The target is a helix-hairpin-helix DNA-binding motif class 1 domain-containing protein from unclassified Ignavibacteria.

Target sequence: MLWFEYVPFSWYRTDYINGKIIKQSVNINTVSLKNFKQNFNWIVSDDKAIKILNLRKALGKIKDIDDLKQIKGLTNNEIEWIARFTHT

Starting nanobody, numbered sequentially rather than by an antibody scheme: DVQLVESGGGLVQPGGSLRLSCAASESILSIYNMAWYRQGPGEQRELVAVITPQGEIPYADSVKGRFTISRDNAKNMVYLLMSNLRPEDTAVYYCNRARTSPWGQGTQVTVSS

Backbone model:
């Protein structure tokens, strides 16, 4: 499969054994910068990804995704999309 | 390497409808996520809708219920059907695979009485 770098991570999967749709999400407090960029480059620029993880470091932990509102230039649209595919 | 060309924009009254088109230069839609973004006057570009190869179709809350993204893999086309349009939908609309990929020229949608 030559396209794994072109096929983004699916945020939903089907558990065919149990017949359930399972939402997959990223733990915003444990994800590496590299993996955050790869998973979220369709939502935010690399510069904004760096700012998000710097905020995580400064706070110790992102307790509420609305903490991201502190970041200058990060839009409510971007926060909305990040919130859908992350958990704290 | 892959070129994406947006079209179908125009001037429309509030409550009206438009269908935007995104033509891909190669057969890529079964492989990549495809997304519509928009940029209003003085605004940052925002993500509006996504269609994945797996068939996931998430929308921004601001357009859910009014906009429908779809694709035709045989024609290498992605579409955005916009209905019940409002003045705040006025923007240049862009089709892309990721924010890190080159942007096309976009297509202007103007919603005005």

All structures and binding outcomes here are predictions, with no measurements behind them.

## Design 1: Tyr59Phe

Tyr59Phe, in the nanobody's CDR2, gave a poorer predicted binder than the start. The backbone hydrogen bond to target Arg84 survived removal of the hydroxyl, but the nanobody shifted. Its Glu56 lost packing against target Tyr12 and its Arg99 lost a hydrogen bond to target Ile43, which may explain the setback.

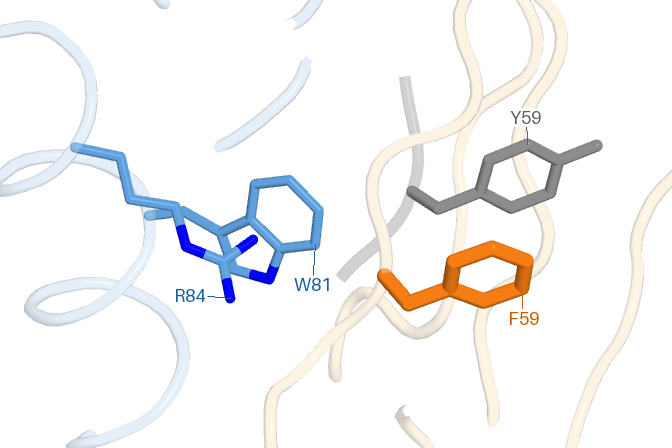
Tyr59Phe, with the old side chain in gray, the new one in orange, and target Trp81 and Arg84 in blue. In every panel, a dashed line is a polar contact in that particular model; a bond that most other predictions lack is treated as absent in the text.

## Design 2: Arg99Ile

In CDR3, Arg99Ile was predicted to be neutral and was not kept. Isoleucine preserved the backbone-to-backbone hydrogen bond with target Asn41 and added contact with Ser45, but gave up the bond to the Ile43 backbone. The new packing may have offset this and losses elsewhere.

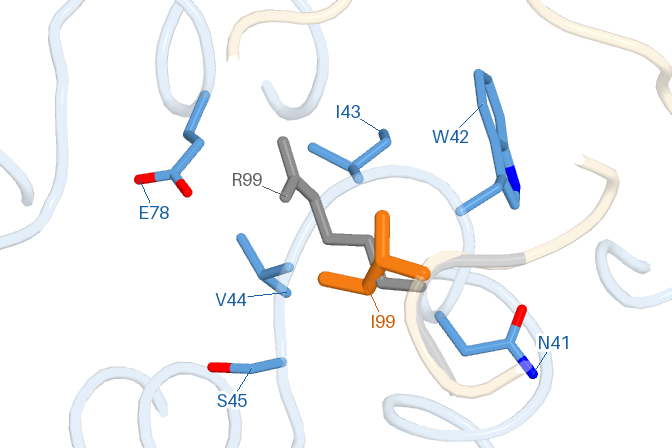
Arg99Ile beside target Asn41 through Ser45 and Glu78.

## Design 3: Arg97Trp

Arg97Trp, also in CDR3, left predicted binding about the same. Arginine only grazed target Trp42, and the large indole merely brushed Trp42 and Asn41, so its extra surface found little use. The start remained the best design so far.

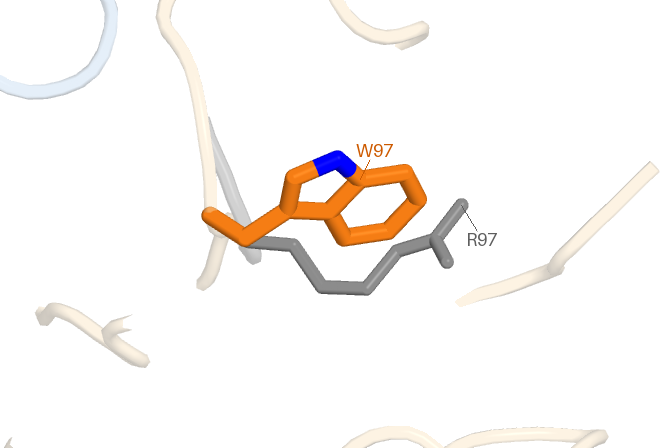
Arg97Trp, with no target residue near enough to show.

## Design 4: Ile31Leu

The CDR1 substitution Ile31Leu was predicted to be neutral and was set aside. A glancing contact with target Pro8 disappeared. Elsewhere, binder Glu56 reached target Ile21 while binder Arg99 let go of target Ile43, changes that may have roughly cancelled.

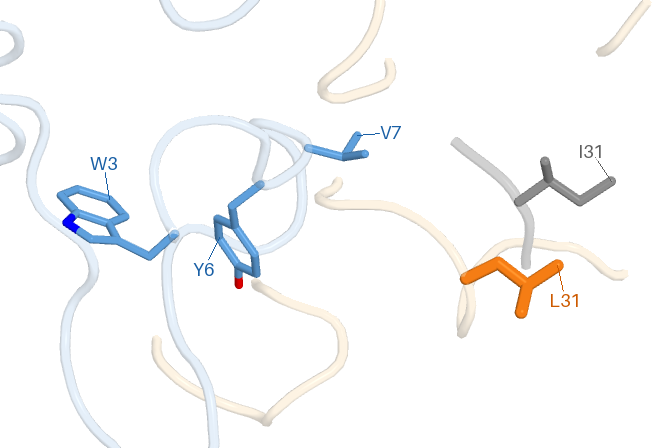
Ile31Leu with target Trp3, Tyr6 and Val7.

## Design 5: Ala98Ser

Ala98Ser in CDR3 produced a better predicted binder and was carried forward. Alanine had only skimmed target Asn41 and Trp42, whereas serine settled against Asn41. A small polar side chain plausibly suits that amide neighbor, although no new hydrogen bond appeared.

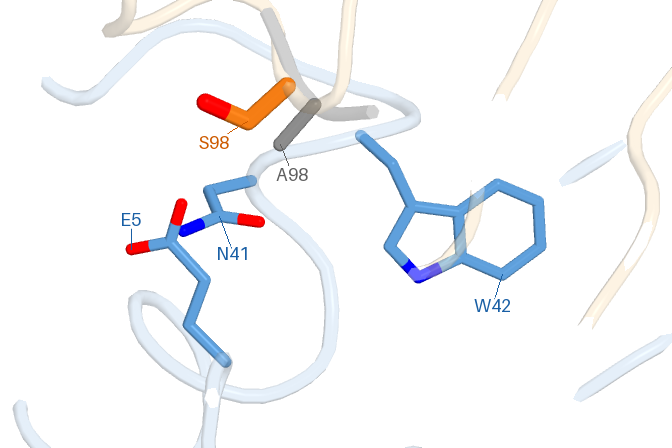
Ala98Ser near target Glu5, Asn41 and Trp42.

## Design 6: Arg99Ile

With Ser98 in place, Arg99Ile was predicted to be deleterious, so arginine stayed. Isoleucine gained contact with target Trp42 and Ser45 but lost both packing and hydrogen bonding to Ile43. Binder Leu47 also parted from Ile43. In the earlier, neutral attempt isoleucine had still touched that residue, which may account for the difference.

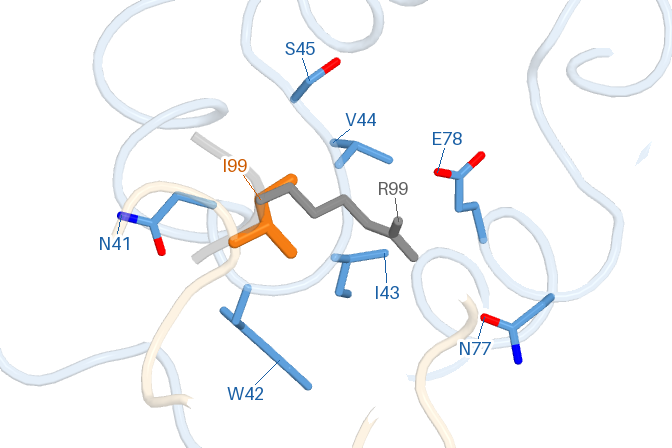
Arg99Ile with target Asn41 through Ser45, Asn77 and Glu78.

## Design 7: Pro58Ala

Pro58Ala in CDR2 was predicted to be beneficial, and it joined Ser98 in the best design so far. Proline had rested against Trp81 and Phe85 on a target helix, while alanine reached only Trp81. The contacts do not explain the gain, though removing proline's ring may have relaxed the backbone.

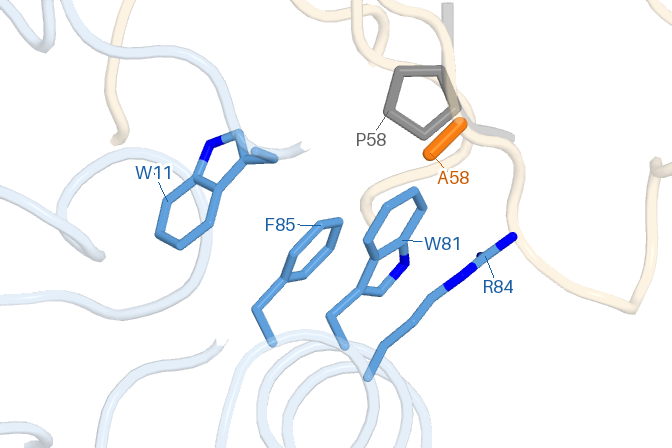
Pro58Ala facing target Trp11, Trp81, Arg84 and Phe85.

## Design 8: Arg99Leu

Predicted binding was essentially unchanged by Arg99Leu, which was not adopted. Leucine retained the backbone bond to target Asn41 and contact with Val44, while trading Ile43 for Trp42. Hydrophobic contact with the indole may have compensated for the lost hydrogen bond to Ile43.

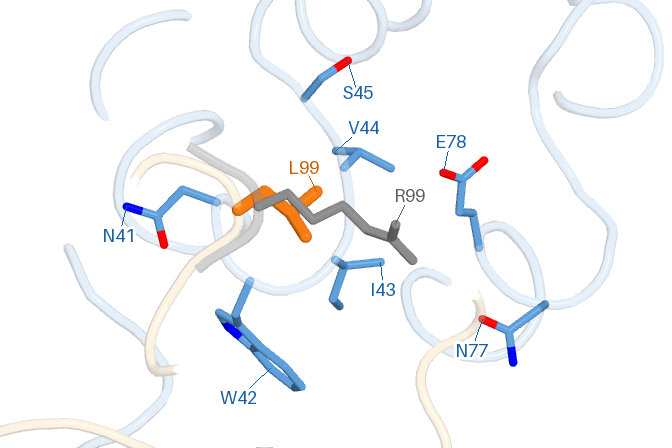
Arg99Leu alongside target Asn41 through Ser45, Asn77 and Glu78.

## Design 9: Ile31Leu

Ile31Leu, now combined with Ser98 and Ala58, was again predicted to be neutral and left out. Isoleucine had faint contact with target Val7 and Pro8, and leucine had no lasting partner. This CDR1 position seemed too peripheral for side-chain branching to matter.

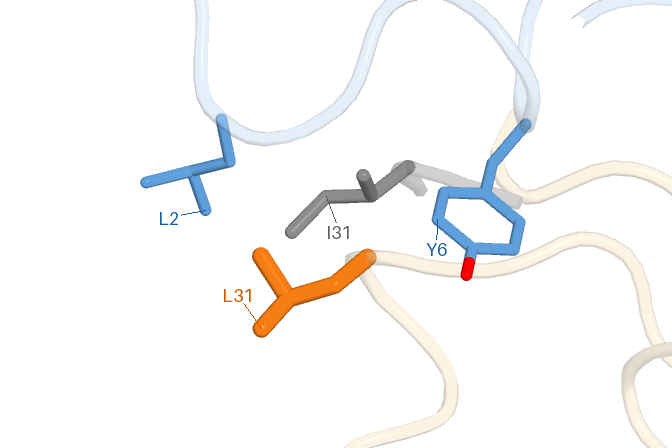
Ile31Leu with target Leu2 and Tyr6.

## Design 10: Arg99Asp

Reversing a CDR3 charge with Arg99Asp made a much poorer predicted binder. Aspartate hydrogen-bonded to the backbone of target Ser45 but abandoned Ile43. In the binder's framework, Gln44 lost its bonds to target Lys48 and Gly73, and Asp61 its backbone bond to target Glu80. A negative charge may be unwelcome near target Glu78.

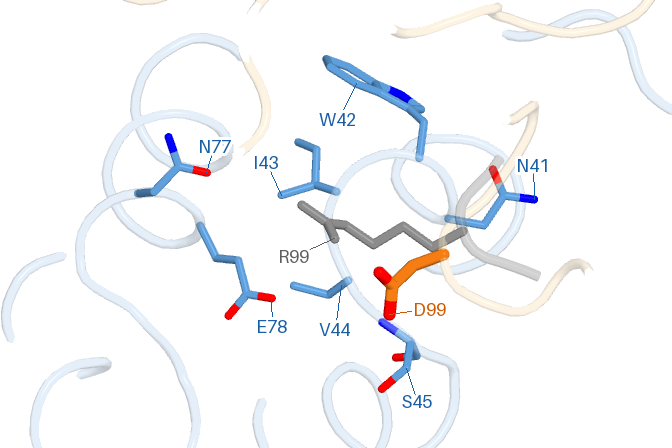
Arg99Asp with target Asn41 through Ser45, Asn77 and Glu78.

## Design 11: Asn33Phe

Asn33Phe in CDR1 was neither a better nor a poorer predicted binder, and asparagine stayed. Phenylalanine replaced marginal contacts with target Val7, Trp11 and Trp42 with firmer packing against Trp42 alone. That aromatic pairing brought no evident advantage.

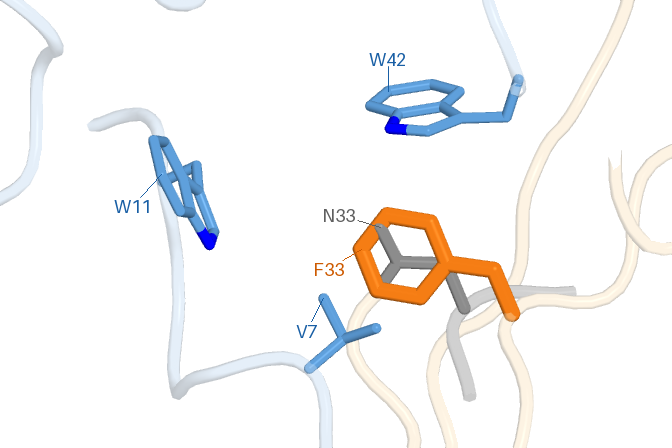
Asn33Phe near target Val7, Trp11 and Trp42.

## Design 12: Ala58Phe

A better predicted binder came from Ala58Phe in CDR2, making Phe58 with Ser98 the best design so far. Where alanine had met only target Trp81, phenylalanine also reached Trp11, Tyr12 and Phe85. Its broad ring probably suited this aromatic patch, bridging the helix and the neighboring loop and strand.

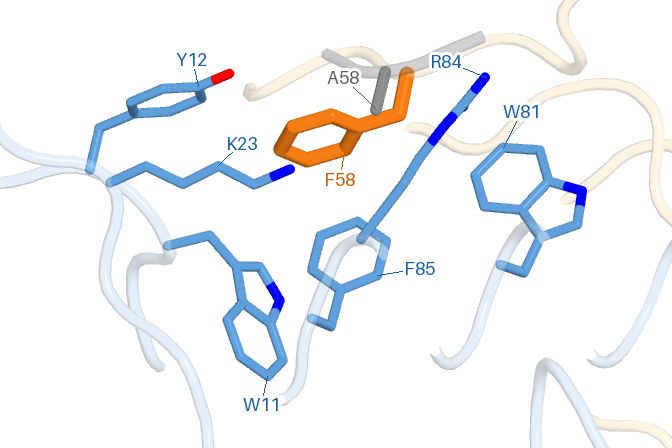
Ala58Phe among target Trp11, Tyr12, Lys23, Trp81, Arg84 and Phe85.

## Design 13: Tyr32Trp

Tyr32Trp in CDR1 was predicted to be deleterious and was dropped. Neither residue consistently touched the target, yet binder Gln54 and Glu56 lost their hydrogen bonds to target Phe9 and Ser10, respectively. The larger ring may have disturbed CDR2 indirectly.

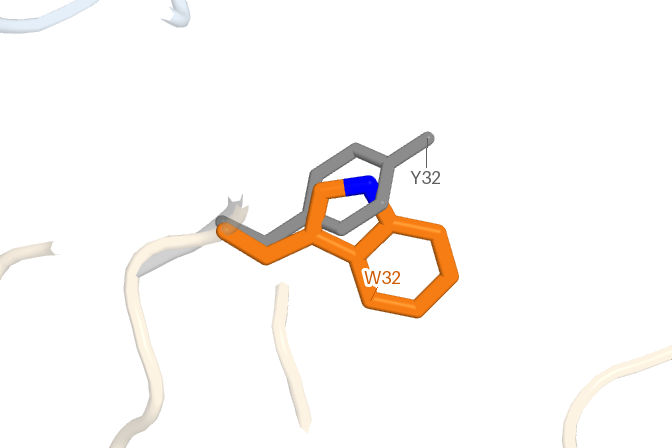
Tyr32Trp, with the old binder overlaid on the new pose and no target residue close enough to draw.

## Design 14: Phe58Met

Phe58Met yielded a far poorer predicted binder than the best design so far. Methionine lay against target Trp81, Arg84 and Phe85 but missed Trp11 and Tyr12. CDR2 hydrogen bonds to the target backbone at Phe9 and Tyr12 also vanished. A flexible hydrophobic chain apparently could not stand in for the flat ring.

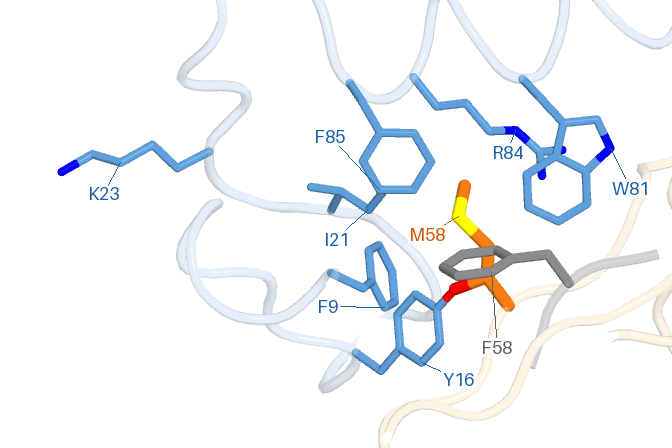
Phe58Met with target residues including Phe9, Trp81, Arg84 and Phe85.

## Design 15: Ser98Gly

Removing a CDR3 side chain through Ser98Gly was predicted to be strongly deleterious. Packing against target Asn41 gave way to a faint contact with Trp42. The nanobody moved, losing its CDR2 bonds to target Phe9 and Ser10. Glycine's flexibility may have loosened a loop that helped position the whole binder.

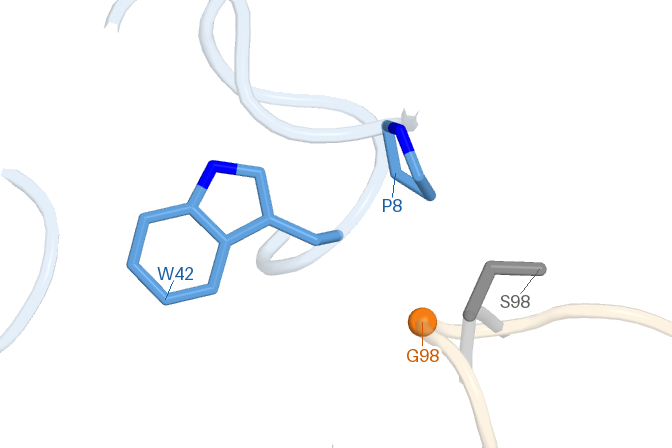
Ser98Gly near target Pro8 and Trp42, with the old binder overlaid on the new pose.

## Design 16: Thr100Tyr

Thr100Tyr in CDR3 was a much poorer predicted binder. Locally it looked attractive: threonine had hardly reached target Asn41 and Asp46, while tyrosine pressed against both and hydrogen-bonded to Asp46. However, binder Leu47 lost target Ile43, and CDR2 lost its bonds to target Phe9 and Ser10. Those costs seem to have outweighed the local gain.

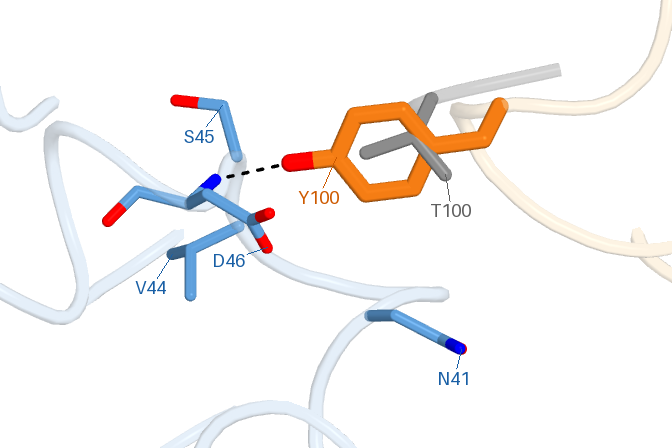
Thr100Tyr beside target Asn41, Val44, Ser45 and Asp46.

## Design 17: Arg97Ser

The prediction for Arg97Ser was strongly deleterious. Both residues only brushed target Trp42, but the nanobody changed position. Despite some new contacts, binder Leu47 separated from target Ile43, and the CDR2 bonds to target Phe9 and Ser10 broke. Since tryptophan had been tolerated earlier, bulk here may support the shape of CDR3.

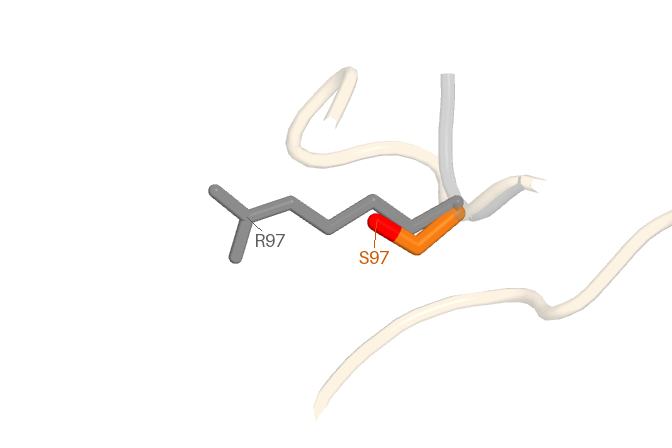
Arg97Ser, with the old binder overlaid on the new pose and no target residue within drawing range.

## Design 18: Arg99Trp

Arg99Trp was predicted to be neutral and was not retained. Tryptophan preserved the hydrogen bonds to target Asn41 and Ile43 and added packing with Trp42 and Ser45, while binder Gln54 lost its bond to target Phe9. Positive charge therefore seemed dispensable here.

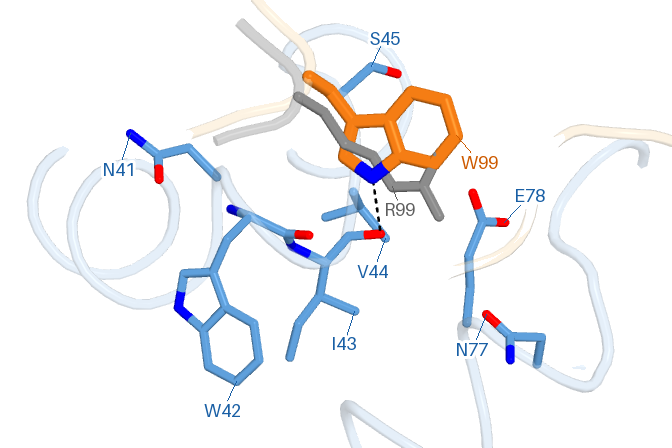
Arg99Trp next to target Asn41 through Ser45, Asn77 and Glu78.

## Design 19: Phe58Lys

With Phe58Lys, the nanobody became a far poorer predicted binder. Lysine kept contact with target Trp81 and Phe85 but, like methionine, lost Trp11 and Tyr12, along with CDR2 bonds to the target's Phe9 and Tyr12 backbone. A slender, charged chain was probably a poor match for this aromatic surface.

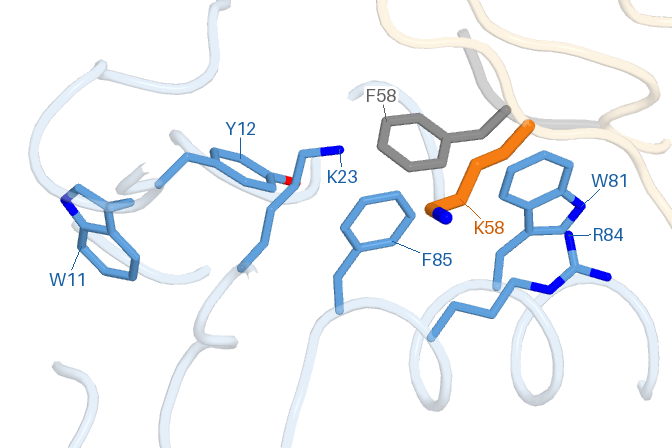
Phe58Lys among target Trp11, Tyr12, Lys23, Trp81, Arg84 and Phe85.

## The final design

Design 12 was the best overall. Carrying Pro58Phe, reached by way of alanine, and Ala98Ser, it was a far better predicted binder than the start, with a confidently modelled interface.

Final sequence: DVQLVESGGGLVQPGGSLRLSCAASESILSIYNMAWYRQGPGEQRELVAVITPQGEIFYADSVKGRFTISRDNAKNMVYLLMSNLRPEDTAVYYCNRSRTSPWGQGTQVTVSS

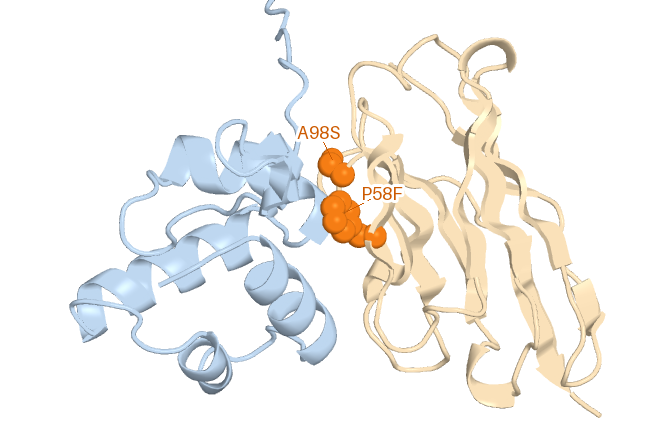
The final complex, with the target in pale blue, the binder in pale orange, and the changed side chains Phe58 and Ser98 as orange spheres.

## What this target wants

The predictions favor phenylalanine at binder position 58, spanning target Trp11, Tyr12, Trp81 and Phe85, and a small, polar serine at 98 against target Asn41. Position 99 bonds to Asn41 through its backbone and accepts arginine, leucine or tryptophan, with isoleucine less dependable.

Much of the modelled interface rests on binder residues that were never varied. Hydrophobic Leu47 and Val50 cover target Trp42 and Trp81, Tyr37 and Gln44 supply framework hydrogen bonds, and Asp61 forms a salt bridge with target Arg84. The binder's polar Gln54 and Glu56 hold the target stretch from Phe9 to Tyr12, where many poorer designs lost bonds.

The predictions argue against methionine or lysine at 58, glycine at 98, aspartate at 99 and tyrosine at 100. They also favor keeping binder Tyr32, Tyr59 and a large residue at 97, since even side chains that make little direct contact may keep the rest of the interface aligned.